# Design review: a minibinder for nicotinamide-nucleotide adenylyltransferase

The target was nicotinamide-nucleotide adenylyltransferase from Picrophilus torridus.

Target sequence: MRAFIVGRFQPFHNGHMEILKRILHENDSVIIGIGSAQFSHTLKDPFTAGERHLMISSALEESGVYNYYLVPIEDVNSNPLWVSHVESLTPPFQRVYTNNPLVKRLFYEKGYEVLSMDLLNRKEWSGTSIRNKMIRGENWKKDVPPAVARVIDEIDGVSRIRDLSESDE

Starting binder sequence: MTDEELVELFLALADEEDEEFLALFRAFLYALDDGDFDEETQKEFAKEFEAYLERLKRRRRRR

The predicted pose of the binder on its target:
Amino acid sequence: MRAFIVGRFQPFHNGHMEILKRILHENDSVIIGIGSAQFSHTLKDPFTAGERHLMISSALEESGVYNYYLVPIEDVNSNPLWVSHVESLTPPFQRVYTNNPLVKRLFYEKGYEVLSMDLLNRKEWSGTSIRNKMIRGENWKKDVPPAVARVIDEIDGVSRIRDLSESDE
Amino acid sequence: MTDEELVELFLALADEEDEEFLALFRAFLYALDDGDFDEETQKEFAKEFEAYLERLKRRRRRR
Repeated sequence: MRAFIVGRFQPFHNGHMEILKRILHENDSVIIGIGSAQFSHTLKDPFTAGERHLMISSALEESGVYNYYLVPIEDVNSNPLWVSHVESLTPPFQRVYTNNPLVKRLFYEKGYEVLSMDLLNRKEWSGTSIRNKMIRGENWKKDVPPAVARVIDEIDGVSRIRDLSESDE
Repeated sequence: MTDEELVELFLALADEEDEEFLALFRAFLYALDDGDFDEETQKEFAKEFEAYLERLKRRRRRR
């Protein structure tokens, strides 16, 4: 069985890692869609698709996980076409893991098995919380896999986010 | 507004090619799966979407 999950991963964090490990316990492999792949260098989407790809692949491989596909998925200009767009970029899959009711509806109508993801630590492990900690100088590294922290340090990602928080005001 | 009501409204507007609608669609599509969409954020999103609907009604009256 091959699973599919999509997120922005801005950045990839411990909550995402726990979900992926659980999905791979139940499936042979997973397709990880990096959503809104065309956006970067904004406060809500600070990291490029390539930077997000590096964060995720480094974190997974350091955890001994290799049975994944990373696929950047740009937004489309027509909502009914989004599932077909995903399908054009991906190998075949059978299961979709999502808690988002729009994603669930779109894939269910195409005949996919759609499963809810169990248990997210919503307050501590969210992209918004982690980005806010970066702005405030708080300890964000505990909320992400060590490989993700190293990538963010390598690209001066905290400086980027702080600069963006000053200009988006 | 409930998540189901939001989905029905988004699907009813699915043929809109308006950049503002597409931005709202994108925000909704990914927020819940990233863990960025709690109750407070849902209320703010619904408020933004309702404001968009009001702007859309004004534009249609001006055609």

Every structure and every effect on binding described here came from computational prediction, and none was measured.

## The end of helix 2 and the following loop

The first candidate carried F21Y/F28I/D33N/D34T. In the starting binder, Phe21 grazed target Asn79, while Phe28 lay against target Leu102 and hydrogen-bonded through its backbone to Asn100. Binder Asp33 hydrogen-bonded to target Thr98 and the Asn99 backbone, and binder Asp34 engaged the backbone of target Arg8 and Phe9 and formed a salt bridge with Arg8. With these swaps, predicted binding came out weaker than for the starting design, which remained the incumbent. No reliable pose emerged. Losing two well-connected carboxylates was a plausible cause, but the four swaps could not be separated.

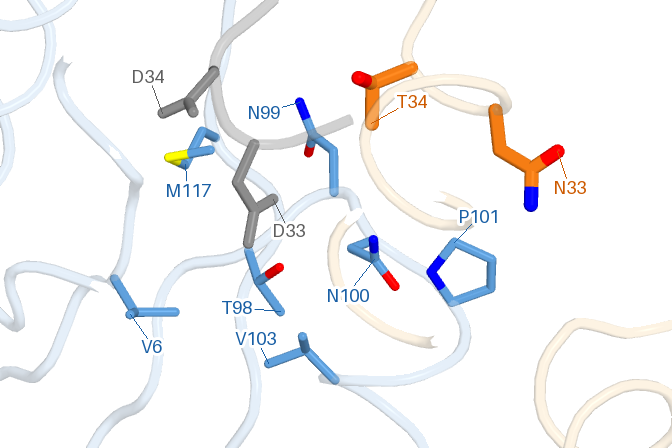
D34T and D33N, laid onto the earlier pose near target Thr98, Asn99 and Asn100, with old side chains gray, new ones orange and target residues blue. In every panel, a dashed line is a polar contact in that particular model; the discussion ignores those that don't recur across predictions.

Next came E8N/A14S/L29S/D36L. Binder Glu8 had paired with target Arg105, Ala14 had touched target Pro80, and Leu29 had nestled among target Trp82, Leu102 and Val103. Binder Asp36 had formed salt bridges with target Arg8 and Arg131 and hydrogen bonds with Gly127 and Thr128. If these swaps were made, the prediction ran, the binder would bind worse. The candidate could not be placed with confidence. Stripping a hydrophobic contact at position 29 or a polar network at position 36 could each have contributed.

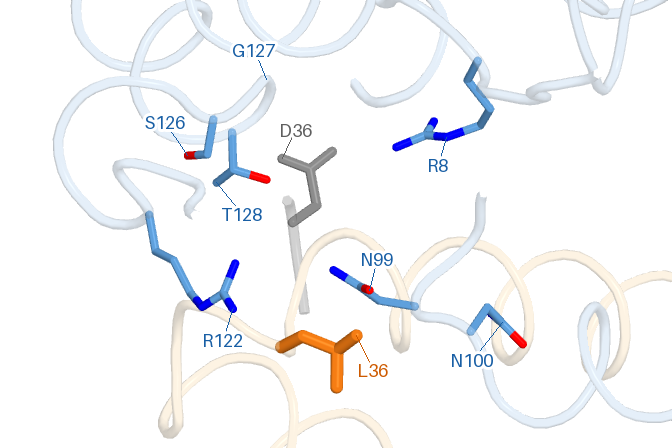
D36L, laid onto the earlier pose near target Arg8, Ser126, Gly127 and Thr128.

## The contact faces of helices 1 and 2

L22H replaced a leucine early in helix 2 that rested on target Asn77. For this binder, the swap was predicted to be roughly binding-neutral, and it was not kept. The histidine still touched target Asn77 and added a hydrogen bond to its backbone, while binder Phe28 picked up target Pro101. These extra contacts brought no clear benefit.

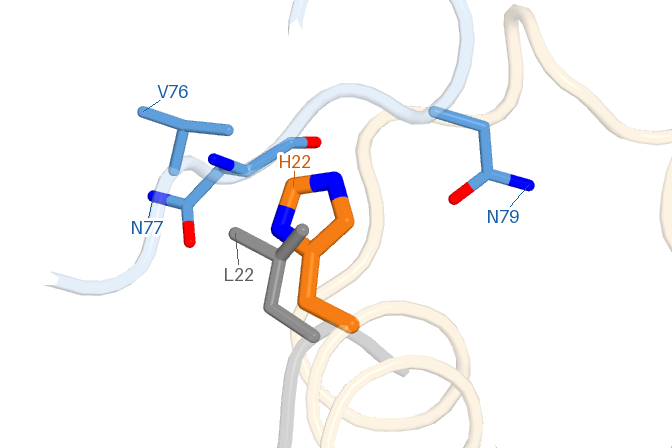
L22H beside target Val76, Asn77 and Asn79.

R26Y changed a helix 2 arginine that lay against target Phe39 and formed a salt bridge with Asp75. The swap was predicted to be beneficial for binding, and the candidate became the incumbent. Tyr26 contacted target Asp75, Val76 and Trp82 and hydrogen-bonded to the Val76 backbone, and binder Tyr30 gained contact with target Gly7. A rigid ring able both to pack and to hydrogen-bond apparently suited this site better than a flexible charged chain.

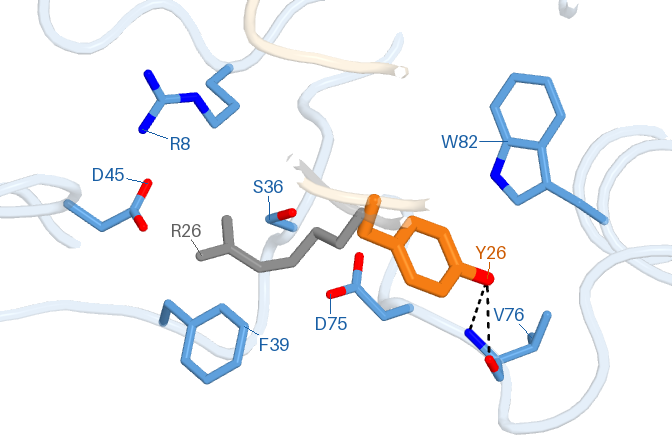
R26Y among target Phe39, Asp75, Val76 and Trp82.

V7A trimmed a helix 1 valine that sat against target Pro101 and Leu102. Engineered into the incumbent, it tightened modelled binding and was carried forward. Ala7 touched the same target residues, so the contacts did not explain the gain. The smaller side chain may have let the helix settle more comfortably, and alanine also favors helices more than valine does.

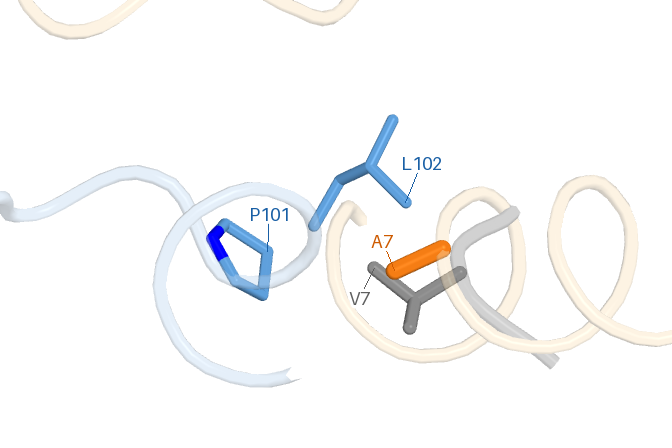
V7A against target Pro101 and Leu102.

L22H was then tried on the binder carrying Tyr26 and Ala7, where Leu22 still leaned on target Asn77. With this swap, predicted binding came out stronger than for the incumbent, and it was adopted. His22 now hydrogen-bonded to target Asn79. Since the same swap had been neutral earlier, its value seemed to depend on context, perhaps on binder Tyr26 one helical turn away.

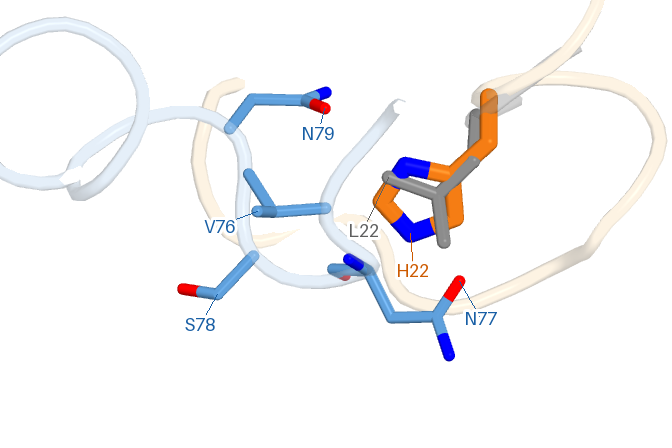
L22H near target Asn77, Ser78 and Asn79.

Y30Q exchanged a helix 2 tyrosine surrounded by the target's Val6, Gly7, Arg8, Gly35 and Trp82. If it was made, the binder was expected to bind far worse, so the tyrosine stayed. The prediction settled on no dependable pose. Glutamine probably could not fill the space that the broad aromatic ring had occupied.

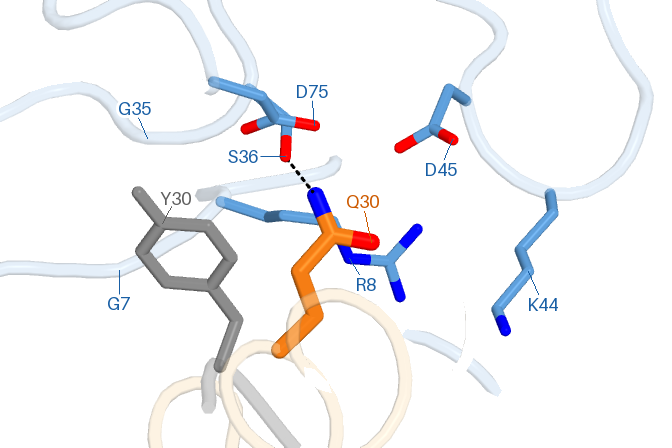
Y30Q with the target's Gly7, Arg8, Gly35 and Ser36.

F25W/A27E altered two more helix 2 positions. Phe25 had contacted target Asn79 and Leu102, and Ala27 had only brushed target Lys44. For this binder, the pair helped predicted binding, and both swaps were kept. Trp25 retained the old contacts and reached target Leu106, while Glu27 formed a salt bridge with target Lys44. Either the wider hydrophobic coverage or the charge pair, or both, could have supplied the gain.

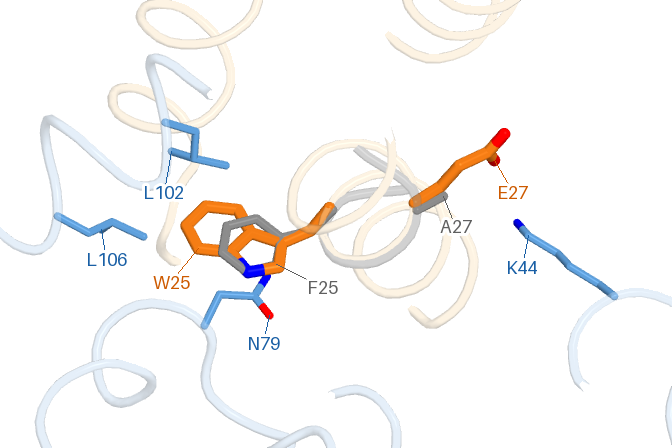
F25W and A27E with target Lys44, Asn79, Leu102 and Leu106.

A7V/L11I acted on helix 1, where Ala7 met target Pro101 and Leu102, and Leu11 met target Leu102, Arg105 and Leu106. Relative to the incumbent, the pair was predicted to be strongly detrimental. Val7 kept the same partners, but Ile11 fell short of target Leu106, and binder Asp3 lost target Pro101. Side chains that branch close to the backbone may have hampered the seating of the helix, in line with the earlier preference for alanine.

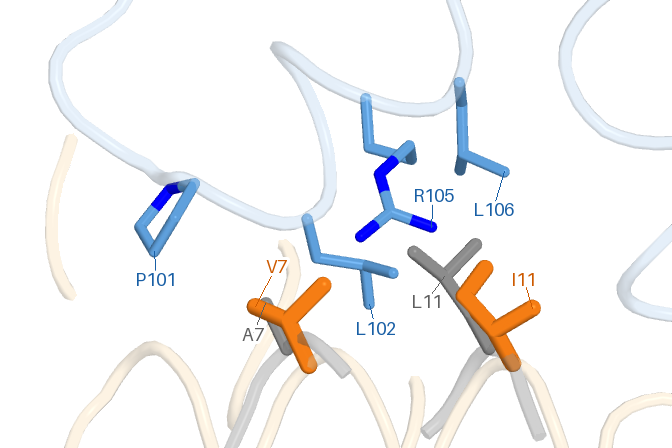
A7V and L11I facing target Pro101, Leu102, Arg105 and Leu106.

## Around target Thr98 to Leu106 and the Arg122 loop

In E4D/D33R, the outgoing Glu4 had scarcely reached target Pro101, whereas Asp33 had hydrogen-bonded to target Thr98 and the Asn99 backbone. Engineered into the incumbent, the pair greatly loosened modelled binding. Asp4 remained marginal, Arg33 merely skimmed target Asn100, and the pose shifted. Binder Tyr30, Leu32 and Asp34 lost contacts with target Gly7, Asn100 and Phe9, respectively. The arginine was the likelier cause, being long and positive where a short acid had fitted, although it was not tested alone.

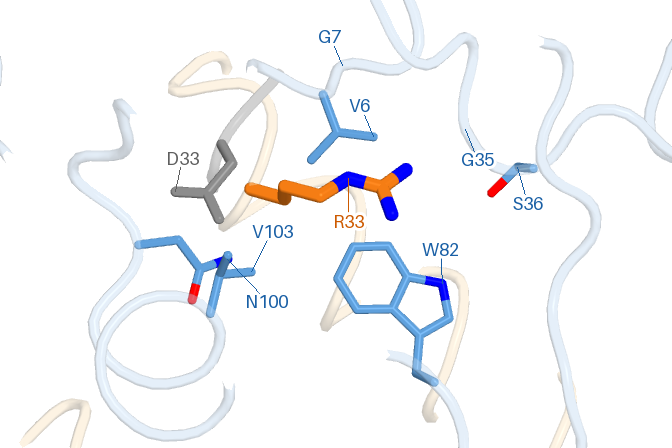
D33R near target Val6, Trp82, Asn100 and Val103, with the old binder laid onto the new pose.

A23R/L32I/K47R/R63Q included just one position with a steady contact, binder Leu32, which touched target Asn100. With these swaps, computed binding came out stronger than for the incumbent, and all four were carried forward. Ile32 covered target Asn99 as well as Asn100, while the other new residues made no lasting contact. The added packing offered a visible explanation, but indirect effects of the other swaps remained possible.

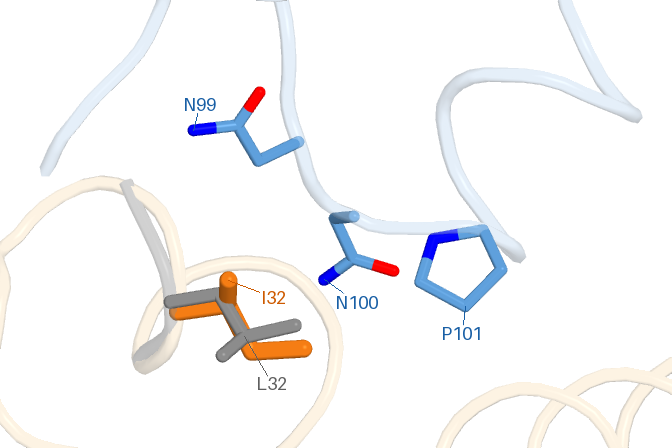
L32I beside target Asn99, Asn100 and Pro101.

F28E/G35T replaced binder Phe28, with its ring on target Leu102 and its backbone bonded to Asn100, and binder Gly35, which lightly touched target Arg122, Trp125 and Ser126. If both swaps were made, the binder was predicted to bind far worse. No trustworthy pose was found. Putting a charge against a hydrophobic leucine seemed costly, though threonine might also have strained the binder's loop.

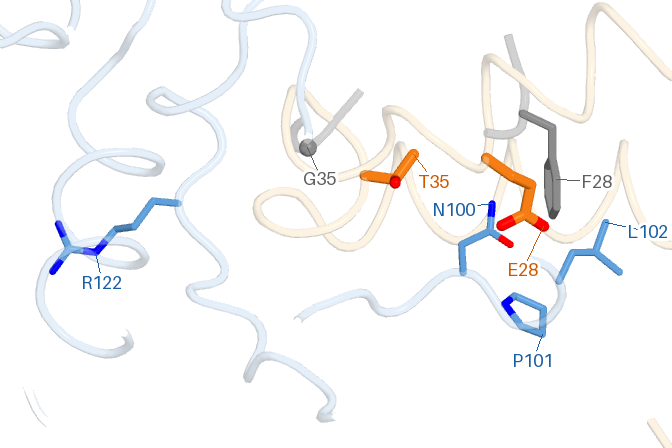
F28E and G35T with target Asn100, Leu102 and Arg122.

L11I was next tried alone, at a point when Leu11 contacted target Leu102 and Arg105. For this binder, it was about neutral for predicted binding, and leucine was retained. Ile11 made the same contacts. This pointed to A7V as the main liability in A7V/L11I, although the incumbent had changed in between.

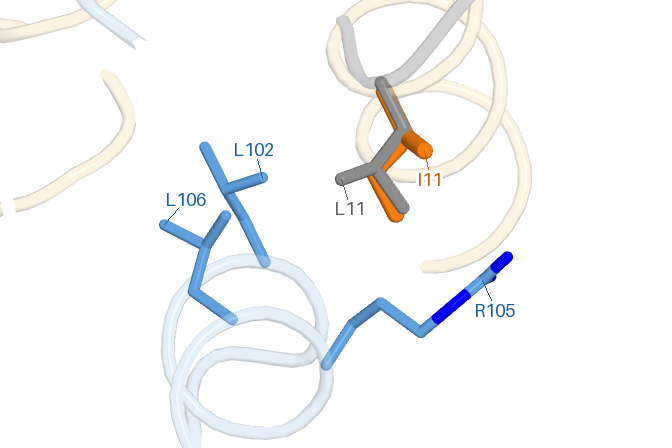
L11I against target Leu102, Arg105 and Leu106.

L9T/G35N changed binder Leu9, which had no steady partner on the target, and binder Gly35, still at the fringe of target Arg122, Trp125 and Ser126. The pair was predicted to benefit binding and gave the new incumbent. Thr9 made no steady contact either, but Asn35 hydrogen-bonded to the backbone of target Arg122 and Trp125. Binder Asp36 gained a hydrogen bond to target Ser126, while binder Tyr30 lost touch with target Ser36. An amide can both donate and accept hydrogen bonds and plausibly tied the two loops together, though its effect was not isolated.

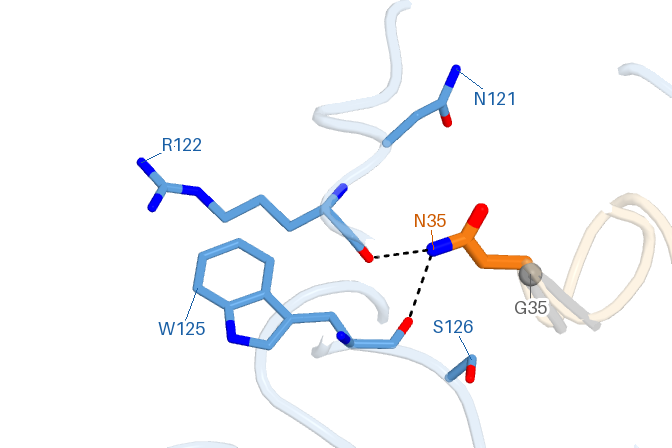
G35N alongside target Arg122, Trp125 and Ser126.

## The aromatic residues of helix 2 and the end of helix 1

D3V/A14W/Y26D/I32H spanned much of the interface. Binder Asp3 had rested on target Pro101, Ala14 had grazed target Asn79 and Pro80, Tyr26 had engaged target Asp75, Val76 and Trp82, and Ile32 had covered target Asn99 and Asn100. Engineered into the incumbent, these swaps sharply loosened predicted binding. Val3 kept its contact, Trp14 spread over target Ser78 to Pro80, and His32 added a hydrogen bond to the target Asn99 backbone. Asp26, however, gave up target Val76 and Trp82 and brought a negative charge close to target Asp75. Binder Phe10, Trp25 and Asp33 also lost packing contacts. Repulsion and lost packing probably outweighed the additions.

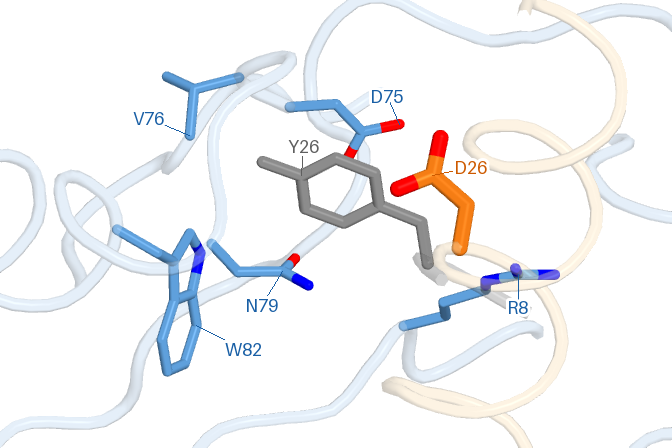
Y26D near target Asp75, Val76 and Trp82.

A14Y/Y30N replaced the same lightly engaged Ala14 and the tyrosine lodged among the target's Val6, Gly7, Arg8, Gly35 and Trp82. With this pair, modelled binding came out far weaker than for the incumbent. Tyr14 lay on target Pro80, and Asn30 hydrogen-bonded to target Ser36 but kept only Arg8 of the ring's partners. Some contacts appeared elsewhere, while binder Leu11, Leu29 and Asn35 lost others. Together with Y30Q, this suggested that an amide could not stand in for the ring.

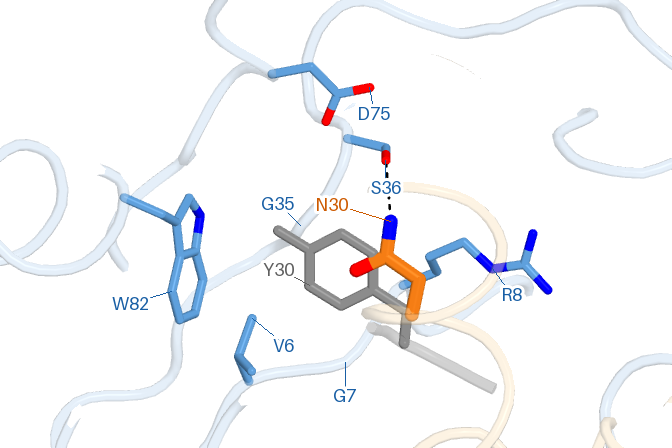
Y30N among target Val6, Gly7, Arg8, Ser36 and Trp82.

L11K/F28Y changed Leu11, then touching target Leu102, Arg105 and Leu106, and Phe28, still engaging target Asn100 and Leu102. If these swaps were made, the binder was expected to bind worse, so the incumbent stood. Tyr28 preserved the old contacts. Lys11 kept target Leu106 and formed a salt bridge with Glu109 but left Leu102 and Arg105, and binder Asp3 lost target Pro101. The charge pair may not have repaid the lost packing, though a cost from the tyrosine hydroxyl could not be excluded.

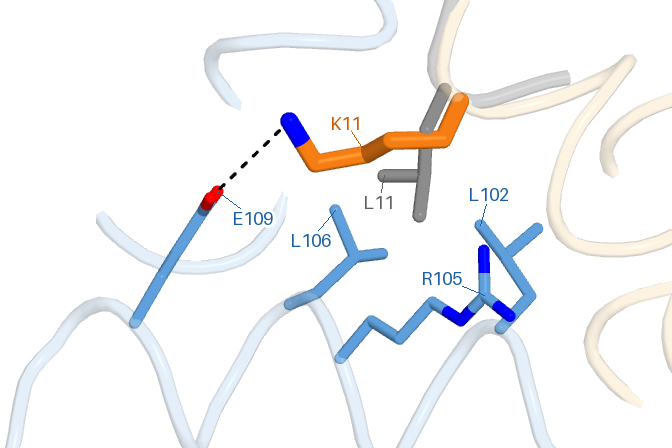
L11K with target Leu102, Arg105, Leu106 and Glu109.

## The interface as a whole

The best design carried V7A/L9T/L22H/A23R/F25W/R26Y/A27E/L32I/G35N/K47R/R63Q. It was predicted to bind far better than the starting design, and its interface was modelled with confidence.

Final binder sequence: MTDEELAETFLALADEEDEEFHRLWYEFLYAIDDNDFDEETQKEFAREFEAYLERLKRRRRRQ

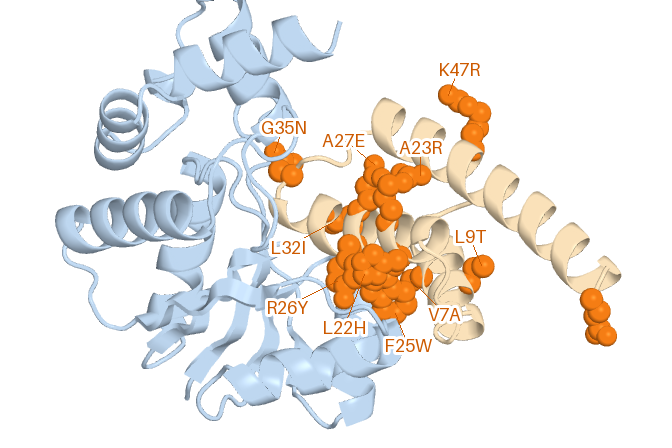
The final complex, with the target pale blue, the binder pale orange and side chains that differ from the start as orange spheres.

The predictions favored an interface carried by aromatic and hydrophobic residues on binder helix 2. Single swaps supported Tyr30, against target Val6 to Arg8 and Trp82, and Tyr26, against target Asp75 and Trp82. Binder Trp25, Phe28 and Leu29 covered the patch around target Leu102, with Ile32 on target Asn99 and Asn100, although their evidence came from combined swaps. Helix 1 did best with a small alanine at position 7 and accepted leucine or isoleucine at position 11.

Around that core, the predictions favored short polar side chains able to reach the target's backbone. These were binder Asp33 at target Thr98 and Asn99, Asp34 at target Arg8, His13 and His16, Asn35 at target Arg122 and Trp125, and Asp36 at target Ser126 to Thr128. Binder Glu27 complemented target Lys44. Binder His22 helped in only one context, and in the final model it rested on target Asn77 without its hydrogen bond to Asn79.

The clearest things to avoid were an amide at binder position 30 and valine at position 7. Less directly, the predictions disfavored an acid at position 26 or 28, arginine at 33, lysine at 11, serine at 29, and removal of the aspartates at 33, 34 and 36. New peripheral contacts did not rescue predicted binding in candidates that gave up the central packing.